# A helical minibinder against a Microviridae nonstructural protein

The target was a nonstructural protein from unclassified Microviridae, or possibly one domain of it: MSKKVIVTVRDTKAEAYFSPLFVRSKGEAIRSFADEVNNKDNSIIGQHPEDFHLVYLGTFDEGTAQFELADAPVALARGLDLVRSTE

The starting binder had 64 residues: SEEYKEIIKEIRRKVLIIMNKFYDEAGDKAEEKGKSEEEIDKIFEKYDKVLDELIDILQELLKQ

The two are predicted to dock like this:
Amino acid sequence: MSKKVIVTVRDTKAEAYFSPLFVRSKGEAIRSFADEVNNKDNSIIGQHPEDFHLVYLGTFDEGTAQFELADAPVALARGLDLVRSTE
Amino acid sequence: SEEYKEIIKEIRRKVLIIMNKFYDEAGDKAEEKGKSEEEIDKIFEKYDKVLDELIDILQELLKQ
Repeated sequence: MSKKVIVTVRDTKAEAYFSPLFVRSKGEAIRSFADEVNNKDNSIIGQHPEDFHLVYLGTFDEGTAQFELADAPVALARGLDLVRSTE
Repeated sequence: SEEYKEIIKEIRRKVLIIMNKFYDEAGDKAEEKGKSEEEIDKIFEKYDKVLDELIDILQELLKQ
């Protein structure tokens, strides 16, 4: 049985959050968010990385179906922190 | 203090930049060697664990 990490993305212009995602780790979430940030053609996040933050919400235990939520969303990364240098 | 927390947030930003460069280099080298998507995913999972540990440390420092 494993725990999944729950993350979402905050749209700072809309002051709202995307639907949550369940991932294996915070590191995986950060890697996936970085890929999204650098997808300029097919992602609103990649088109406006300055507007989006990756946040951690808690965990979900797949063995007990129990959530363990953080007291408040916890910022893991800003989109601007993950923009790769391009030519 | 607020100054201490701002320093920790700057360290977090630098850690993220460094790890992103490592992911890029590992992905490039794996593609040059013709590794499968499954093999590349396993390489990235190792980096994901390192990043997870680093972020946990930084988040604990921010709670003080």

All structures here were modelled, so every effect on binding is a prediction rather than a measurement.

The binder laid two helices against the target. L16, L51 and I55 gathered around target I30, while Y23 and F44 rested on target R31. Around them, acidic side chains formed salt bridges: D24 with target R84, E45 with target R24, D48 with target R31 and D56 with target K26. R12 and D52 hydrogen-bonded to the target backbone at A75 and K26, respectively. Each round applied swaps to the template, the best binder so far.

1. L16Q/E45R/L51I/Q59I changed both leucines on target I30, the acid paired with target R24, and a glutamine grazing the target's V74–L76 strand. So edited, the binder was predicted to bind less strongly, and the template stood. No reliable pose emerged. A polar group in the hydrophobic patch and an arginine facing another arginine were both plausible costs.

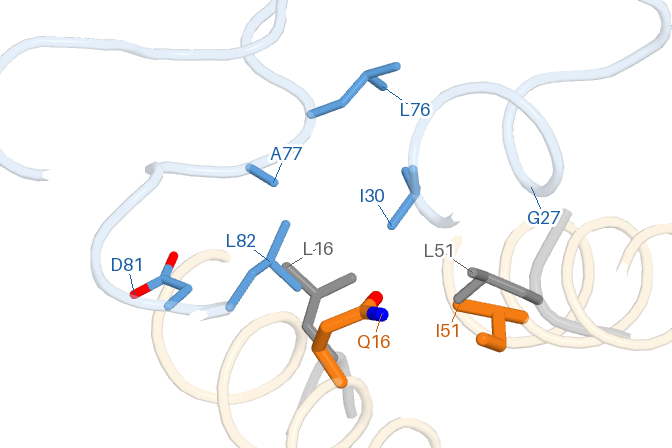
L16Q/L51I laid onto the template's pose near target I30 and L82, with old side chains gray, new ones orange and target residues blue. Only one of the repeated predictions is pictured each time, with dashes for its possible hydrogen bonds; some don't hold up in repeat predictions, and the text doesn't count them.

2. R12K/D24R altered the hydrogen-bond donor to target A75 and the partner of target R84. With these swaps, the modelled association seemed to deteriorate, and they were dropped. The binder could not be placed with confidence, perhaps because R24 on the binder turned an attraction into a repulsion.

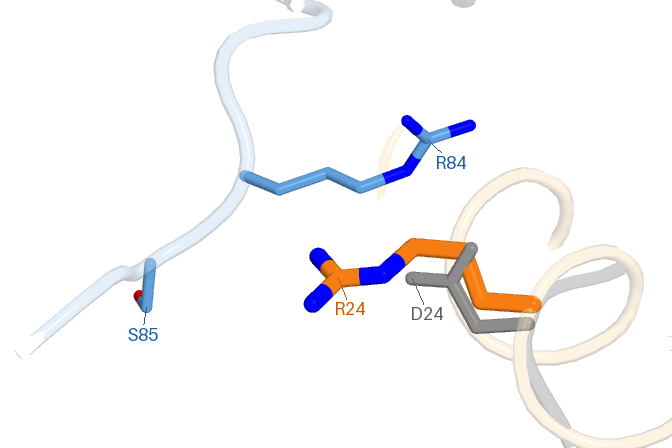
D24R laid onto the template's pose beside target R84 and S85.

3. D41E/D48R lengthened an acid at the fringe of target R31 and replaced one that bridged to it while lying against target G27 and E28. Relative to the template, predicted binding was far worse, and the pair was rejected. The pose was uncertain. A bulky positive residue beside target R31 was the likelier culprit, since D41E preserved its charge.

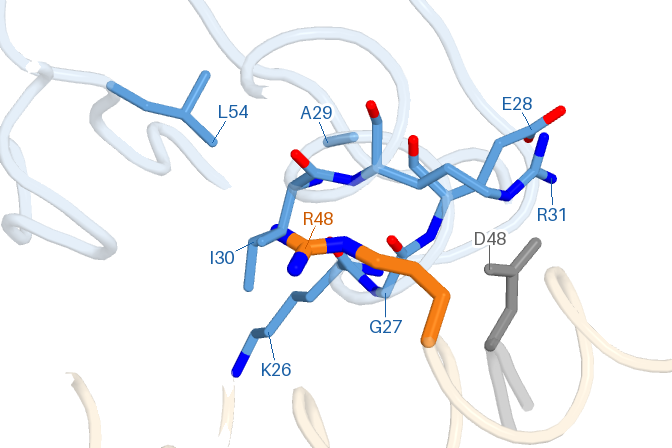
D48R superimposed on the template's pose near target G27, E28 and R31.

4. R12K/N20L changed the arginine bonded to target A75 and an asparagine that brushed target A34, L82 and R84. The edited binder was expected to bind less strongly and was set aside. Without a dependable pose, contacts could not explain the loss.

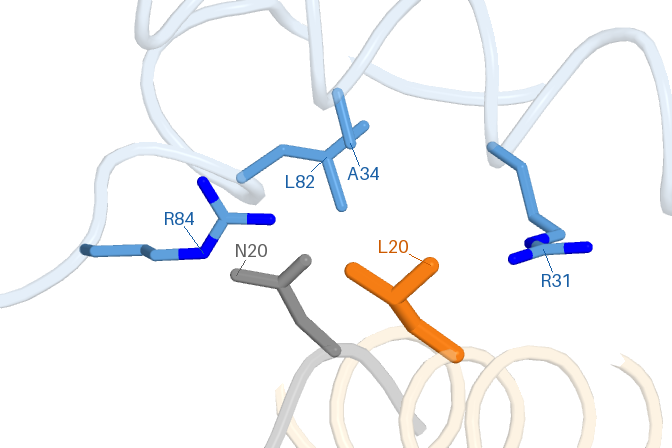
N20L among target R31, A34, L82 and R84.

5. N20F/L51P replaced the same asparagine and the leucine lying on target G27 and I30. The computed association seemed to deteriorate sharply, leaving the template unchanged. No convincing pose was found. Proline, which lacks a backbone amide hydrogen, probably disturbed the second helix, although the large phenylalanine may have contributed.

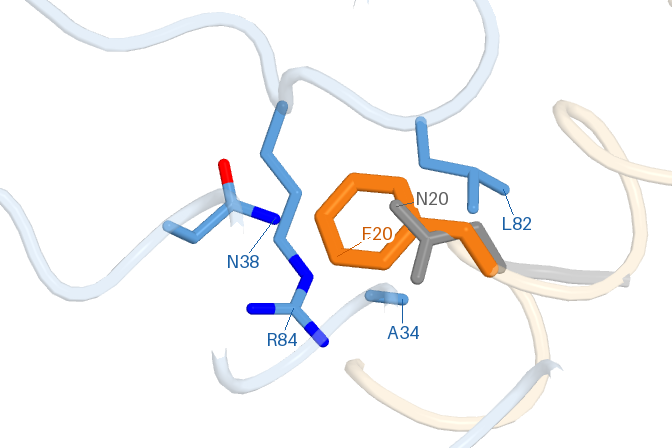
N20F laid onto the template's pose near target A34, L82 and R84.

6. I17K/Y23E put charges in place of an isoleucine skirting target D81 and the tyrosine on target R31. Relative to the template, the variant was predicted to bind better, and it became the new template. K17 remained marginal, while E23 stayed against target R31 and bridged to target R84, despite lying near target D35. N20 gained a hydrogen bond to the backbone of target L82, and E45 lost its salt bridge. The new polar contacts may have outweighed the costs.

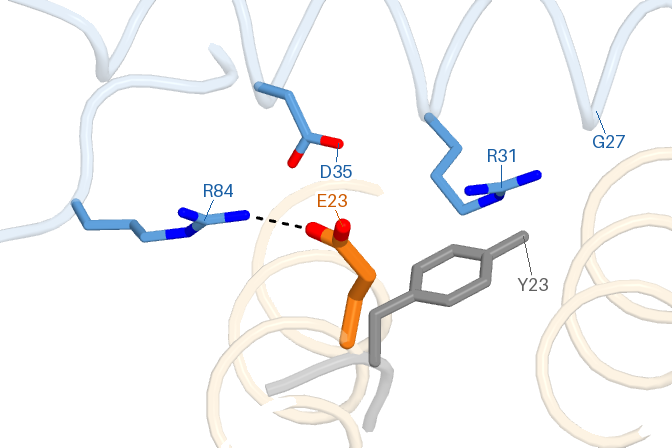
Y23E with target R31, D35 and R84.

7. F44Y/E45Q added a hydroxyl to the ring on target R31 and neutralized an acid that now had no steady partner. So edited, the binder was predicted to bind less strongly, and the template stayed. Y44 kept the ring's contact, Q45 met target R24, and salt bridges joined E23 to target R31 and D41 to target R24. However, N20 lost its bond to target L82 and its packing against target R84, which may have offset those gains.

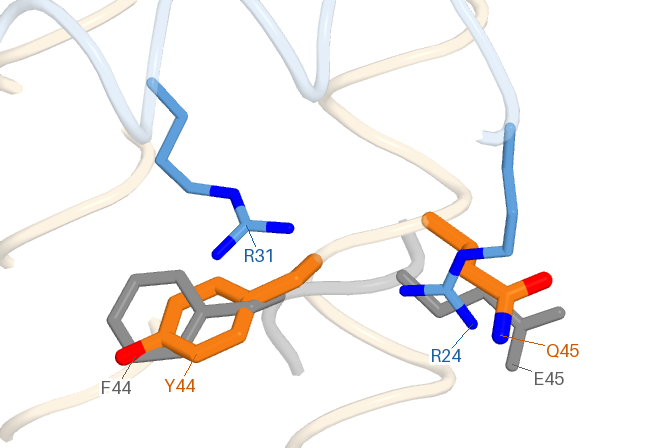
F44Y/E45Q beside target R24 and R31.

8. L16I/F44Y changed the leucine touching target I30, A77 and L82, along with the ring on target R31. The modelled association seemed to hold, and the template was retained. I16 touched target I30 and L76, and Y44 stayed on target R31. New salt bridges from E23 and E45 possibly balanced the hydrogen bonds lost by N20.

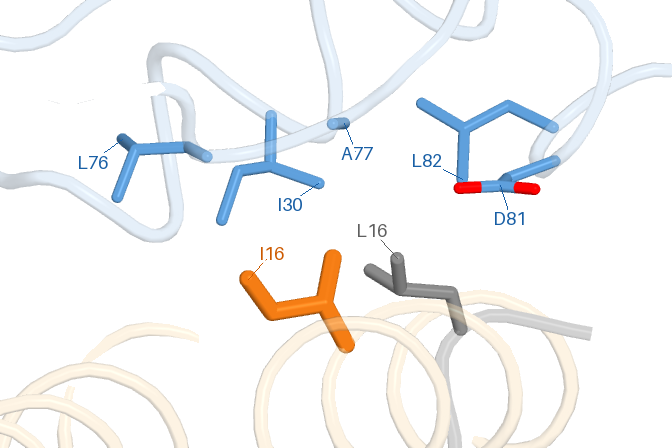
L16I among target I30, L76, A77 and L82.

9. L16I/N20L/E45Q/Q59M changed that leucine again, the asparagine bonded to target L82 and R84, the unpaired acid, and the glutamine near the target strand. Relative to the template, predicted binding improved, and all four swaps were carried forward. I16 kept target I30, L20 met target R31, Q45 met target R24, and M59 settled against target K26, Y56, V74 and L76. The E23 bridge moved from target R84 to target R31, while D41 paired with target R24 and D52 with target K26. Broader nonpolar packing probably helped, but no single swap could be credited.

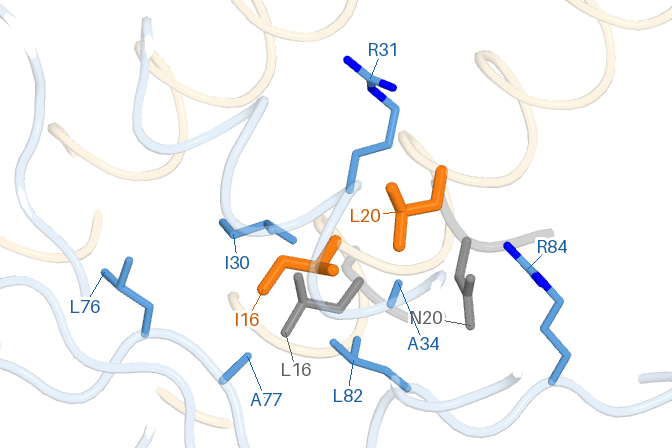
L16I/N20L near target I30, R31, A34 and L82.

10. R12L/F44N replaced the arginine bonded to target A75 and the ring on target R31. This binder was expected to bind less strongly and was discarded. L12 made no steady contact, whereas N44 still touched target R31. Leucine's side chain cannot donate a hydrogen bond and asparagine offers less surface than a ring, so either could have mattered.

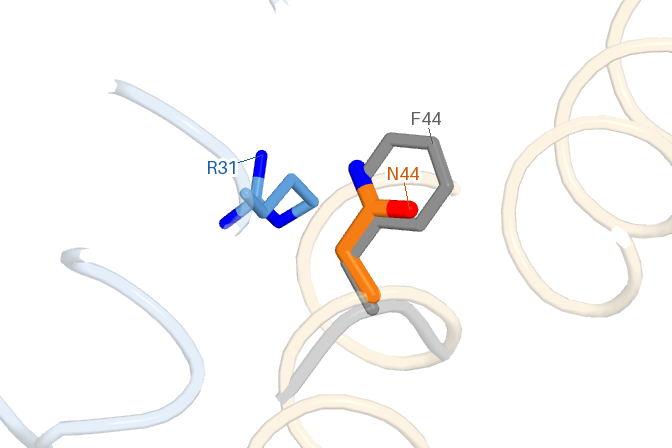
F44N against target R31.

11. E23M/L58I changed the acid that lay against and bridged to target R31, plus a leucine with no lasting target contact. The computed association seemed to improve, and the variant became the template. M23 rested on target R31 without the bridge, I58 stayed off the interface, and L20 reached target A34. Methionine may have suited the arginine's aliphatic stem, though an indirect effect of I58 was not excluded.

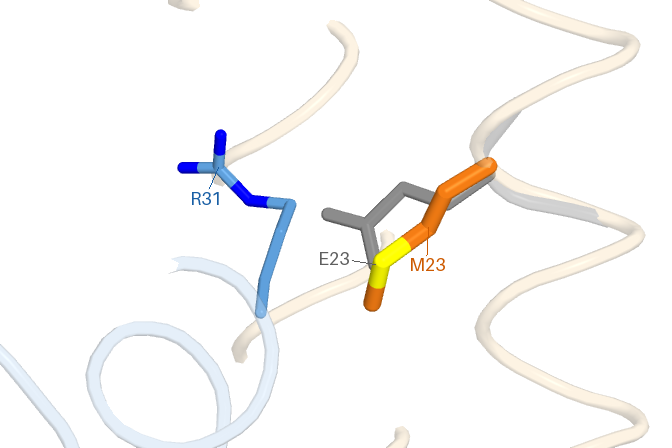
E23M against target R31.

12. R12K/I55L made conservative changes to the arginine on target A75 and L76 and the isoleucine on target K26 and I30. Relative to the template, the pair was predicted to bind worse and was not kept. K12 preserved the backbone bond but not the packing on target L76. L55 retained its neighbours, while M59 left target Y56 for target L76. Small differences in shape probably loosened the fit.

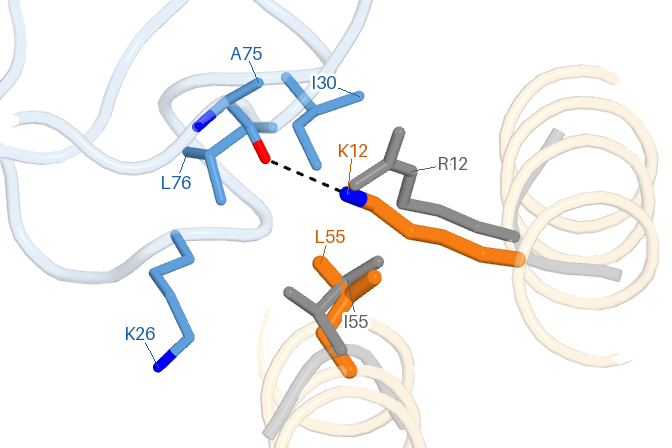
R12K/I55L with target K26, I30, A75 and L76.

13. R12A/Q45L/D48R/L51V changed the arginine on the target strand, the glutamine on target R24, the acid bridging to target R31, and the leucine on target G27 and I30. So edited, the binder was predicted to bind far less strongly, and the template stood. No trustworthy pose remained. As in round 3, charge reversal at binder position 48 was suspect, here perhaps compounded by shorter side chains at 12 and 51.

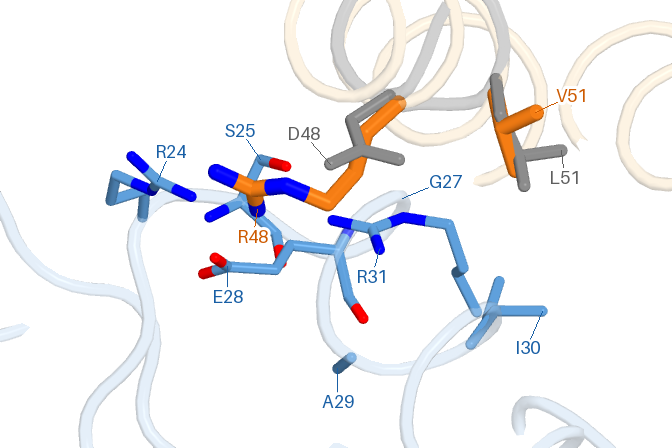
D48R/L51V laid onto the template's pose near target G27, E28, I30 and R31.

14. E6A/F44Y changed an acid with no steady target contact and the ring on target R31. The modelled association seemed to hold, so neither swap was adopted. A6 stayed clear of the target and Y44 lay on target R31, suggesting that the hydroxyl altered little.

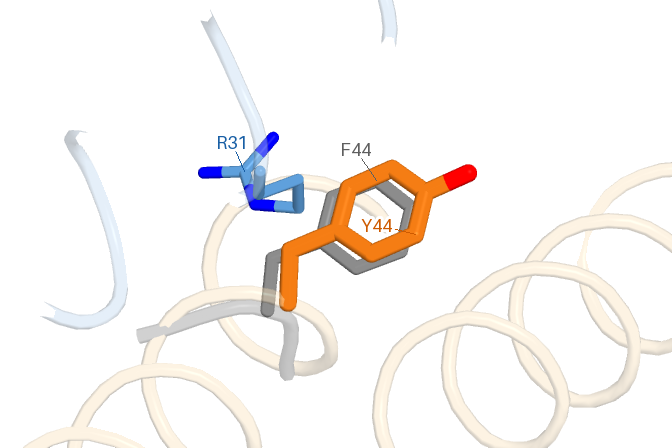
F44Y beside target R31.

15. Y4R/F44Y combined the same swap on target R31 with replacement of a tyrosine outside the interface. Relative to the template, the variant was predicted to bind better, and it took over. Y44 kept the ring's contact and R4 made no stable one, so contacts did not explain the gain. Comparison with round 14 suggested an indirect contribution from R4.

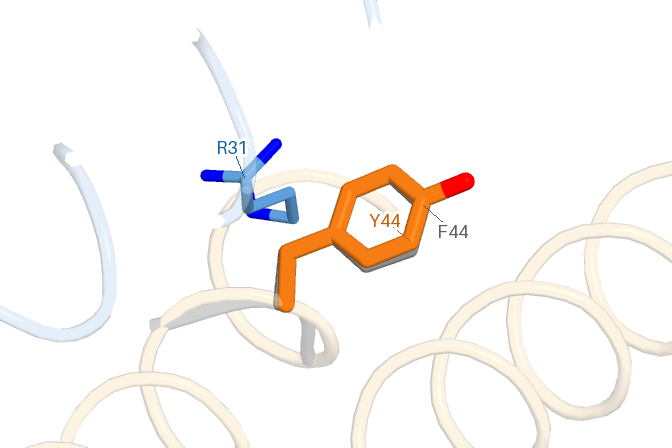
F44Y and the neighbouring target R31.

16. I55L/M59Q changed the isoleucine on target K26 and I30 and the methionine on target K26 and Y56. The computed association seemed to deteriorate, and the template was kept. L55 and L51 both lost target I30, and Q59 touched only target V74. Thinner hydrophobic packing along the second helix was the likely cause.

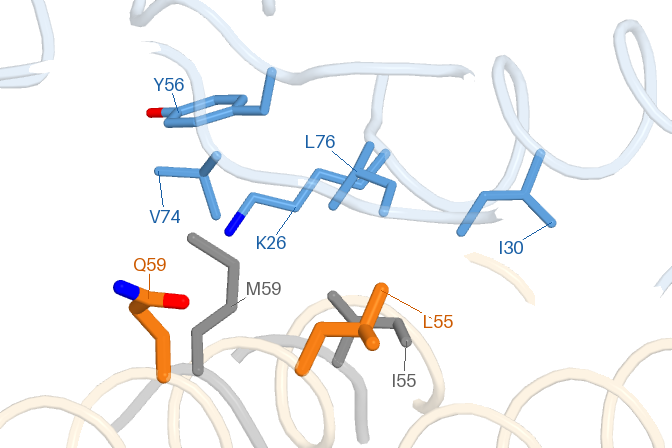
I55L/M59Q near target K26, I30, Y56 and V74.

17. D52N/D56P removed both acids paired with target K26; D52 had also bonded to that residue's backbone and touched target S25. The edited binder was expected to bind far less strongly and was rejected. Its placement was unresolved. Lost charge pairing and a proline in the helix could each have been responsible.

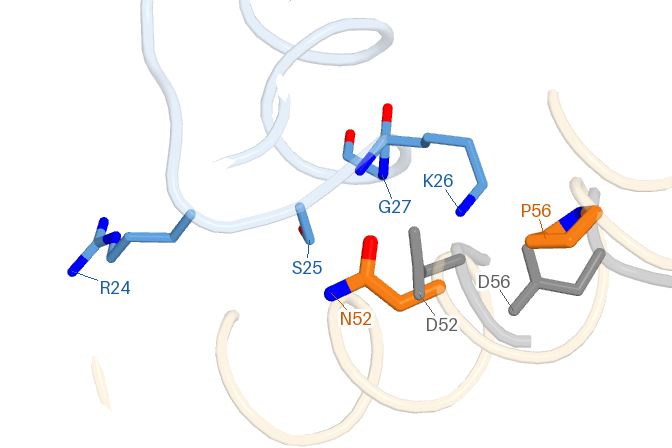
D52N/D56P superimposed on the template's pose near target S25, K26 and G27.

The best design was the template from round 15, predicted to bind far better than the start and modelled with a confident interface. It carried Y4R/L16I/I17K/N20L/Y23M/F44Y/E45Q/L58I/Q59M.

Its sequence was: SEERKEIIKEIRRKVIKIMLKFMDEAGDKAEEKGKSEEEIDKIYQKYDKVLDELIDIIMELLKQ

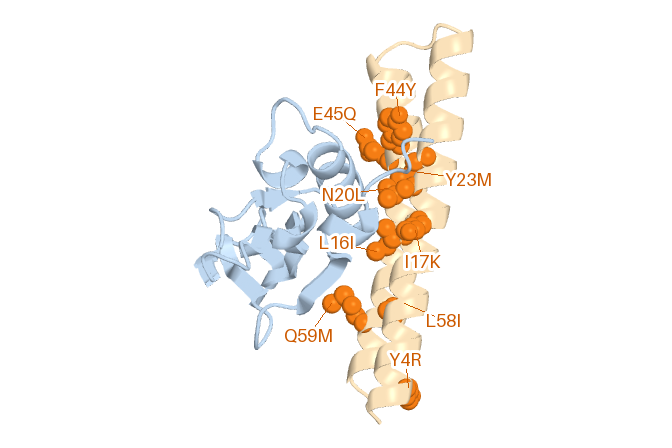
The final complex, with the target pale blue, the binder pale orange and side chains that differ from the start as orange spheres.

The predictions favored a hydrophobic centre bordered by acids. At the centre, aliphatic I16, L51 and I55 covered target I30, and M59 extended the packing to target K26 and Y56. Target R31 was best served by nonpolar L20 and M23, an aromatic ring at binder position 44, and a salt bridge from D48. At the border, D24 met target R84, D41 met target R24, and D52 and D56 met target K26. Arginine was preferred at binder position 12, where it bonded to the backbone of target A75 and L76; every variant lacking it fared worse, though always with other swaps present. With the same caveat, the predictions argued against positive charge at binder positions 24 and 48, leucine at 55, polar replacements in the hydrophobic centre, and proline in the second helix.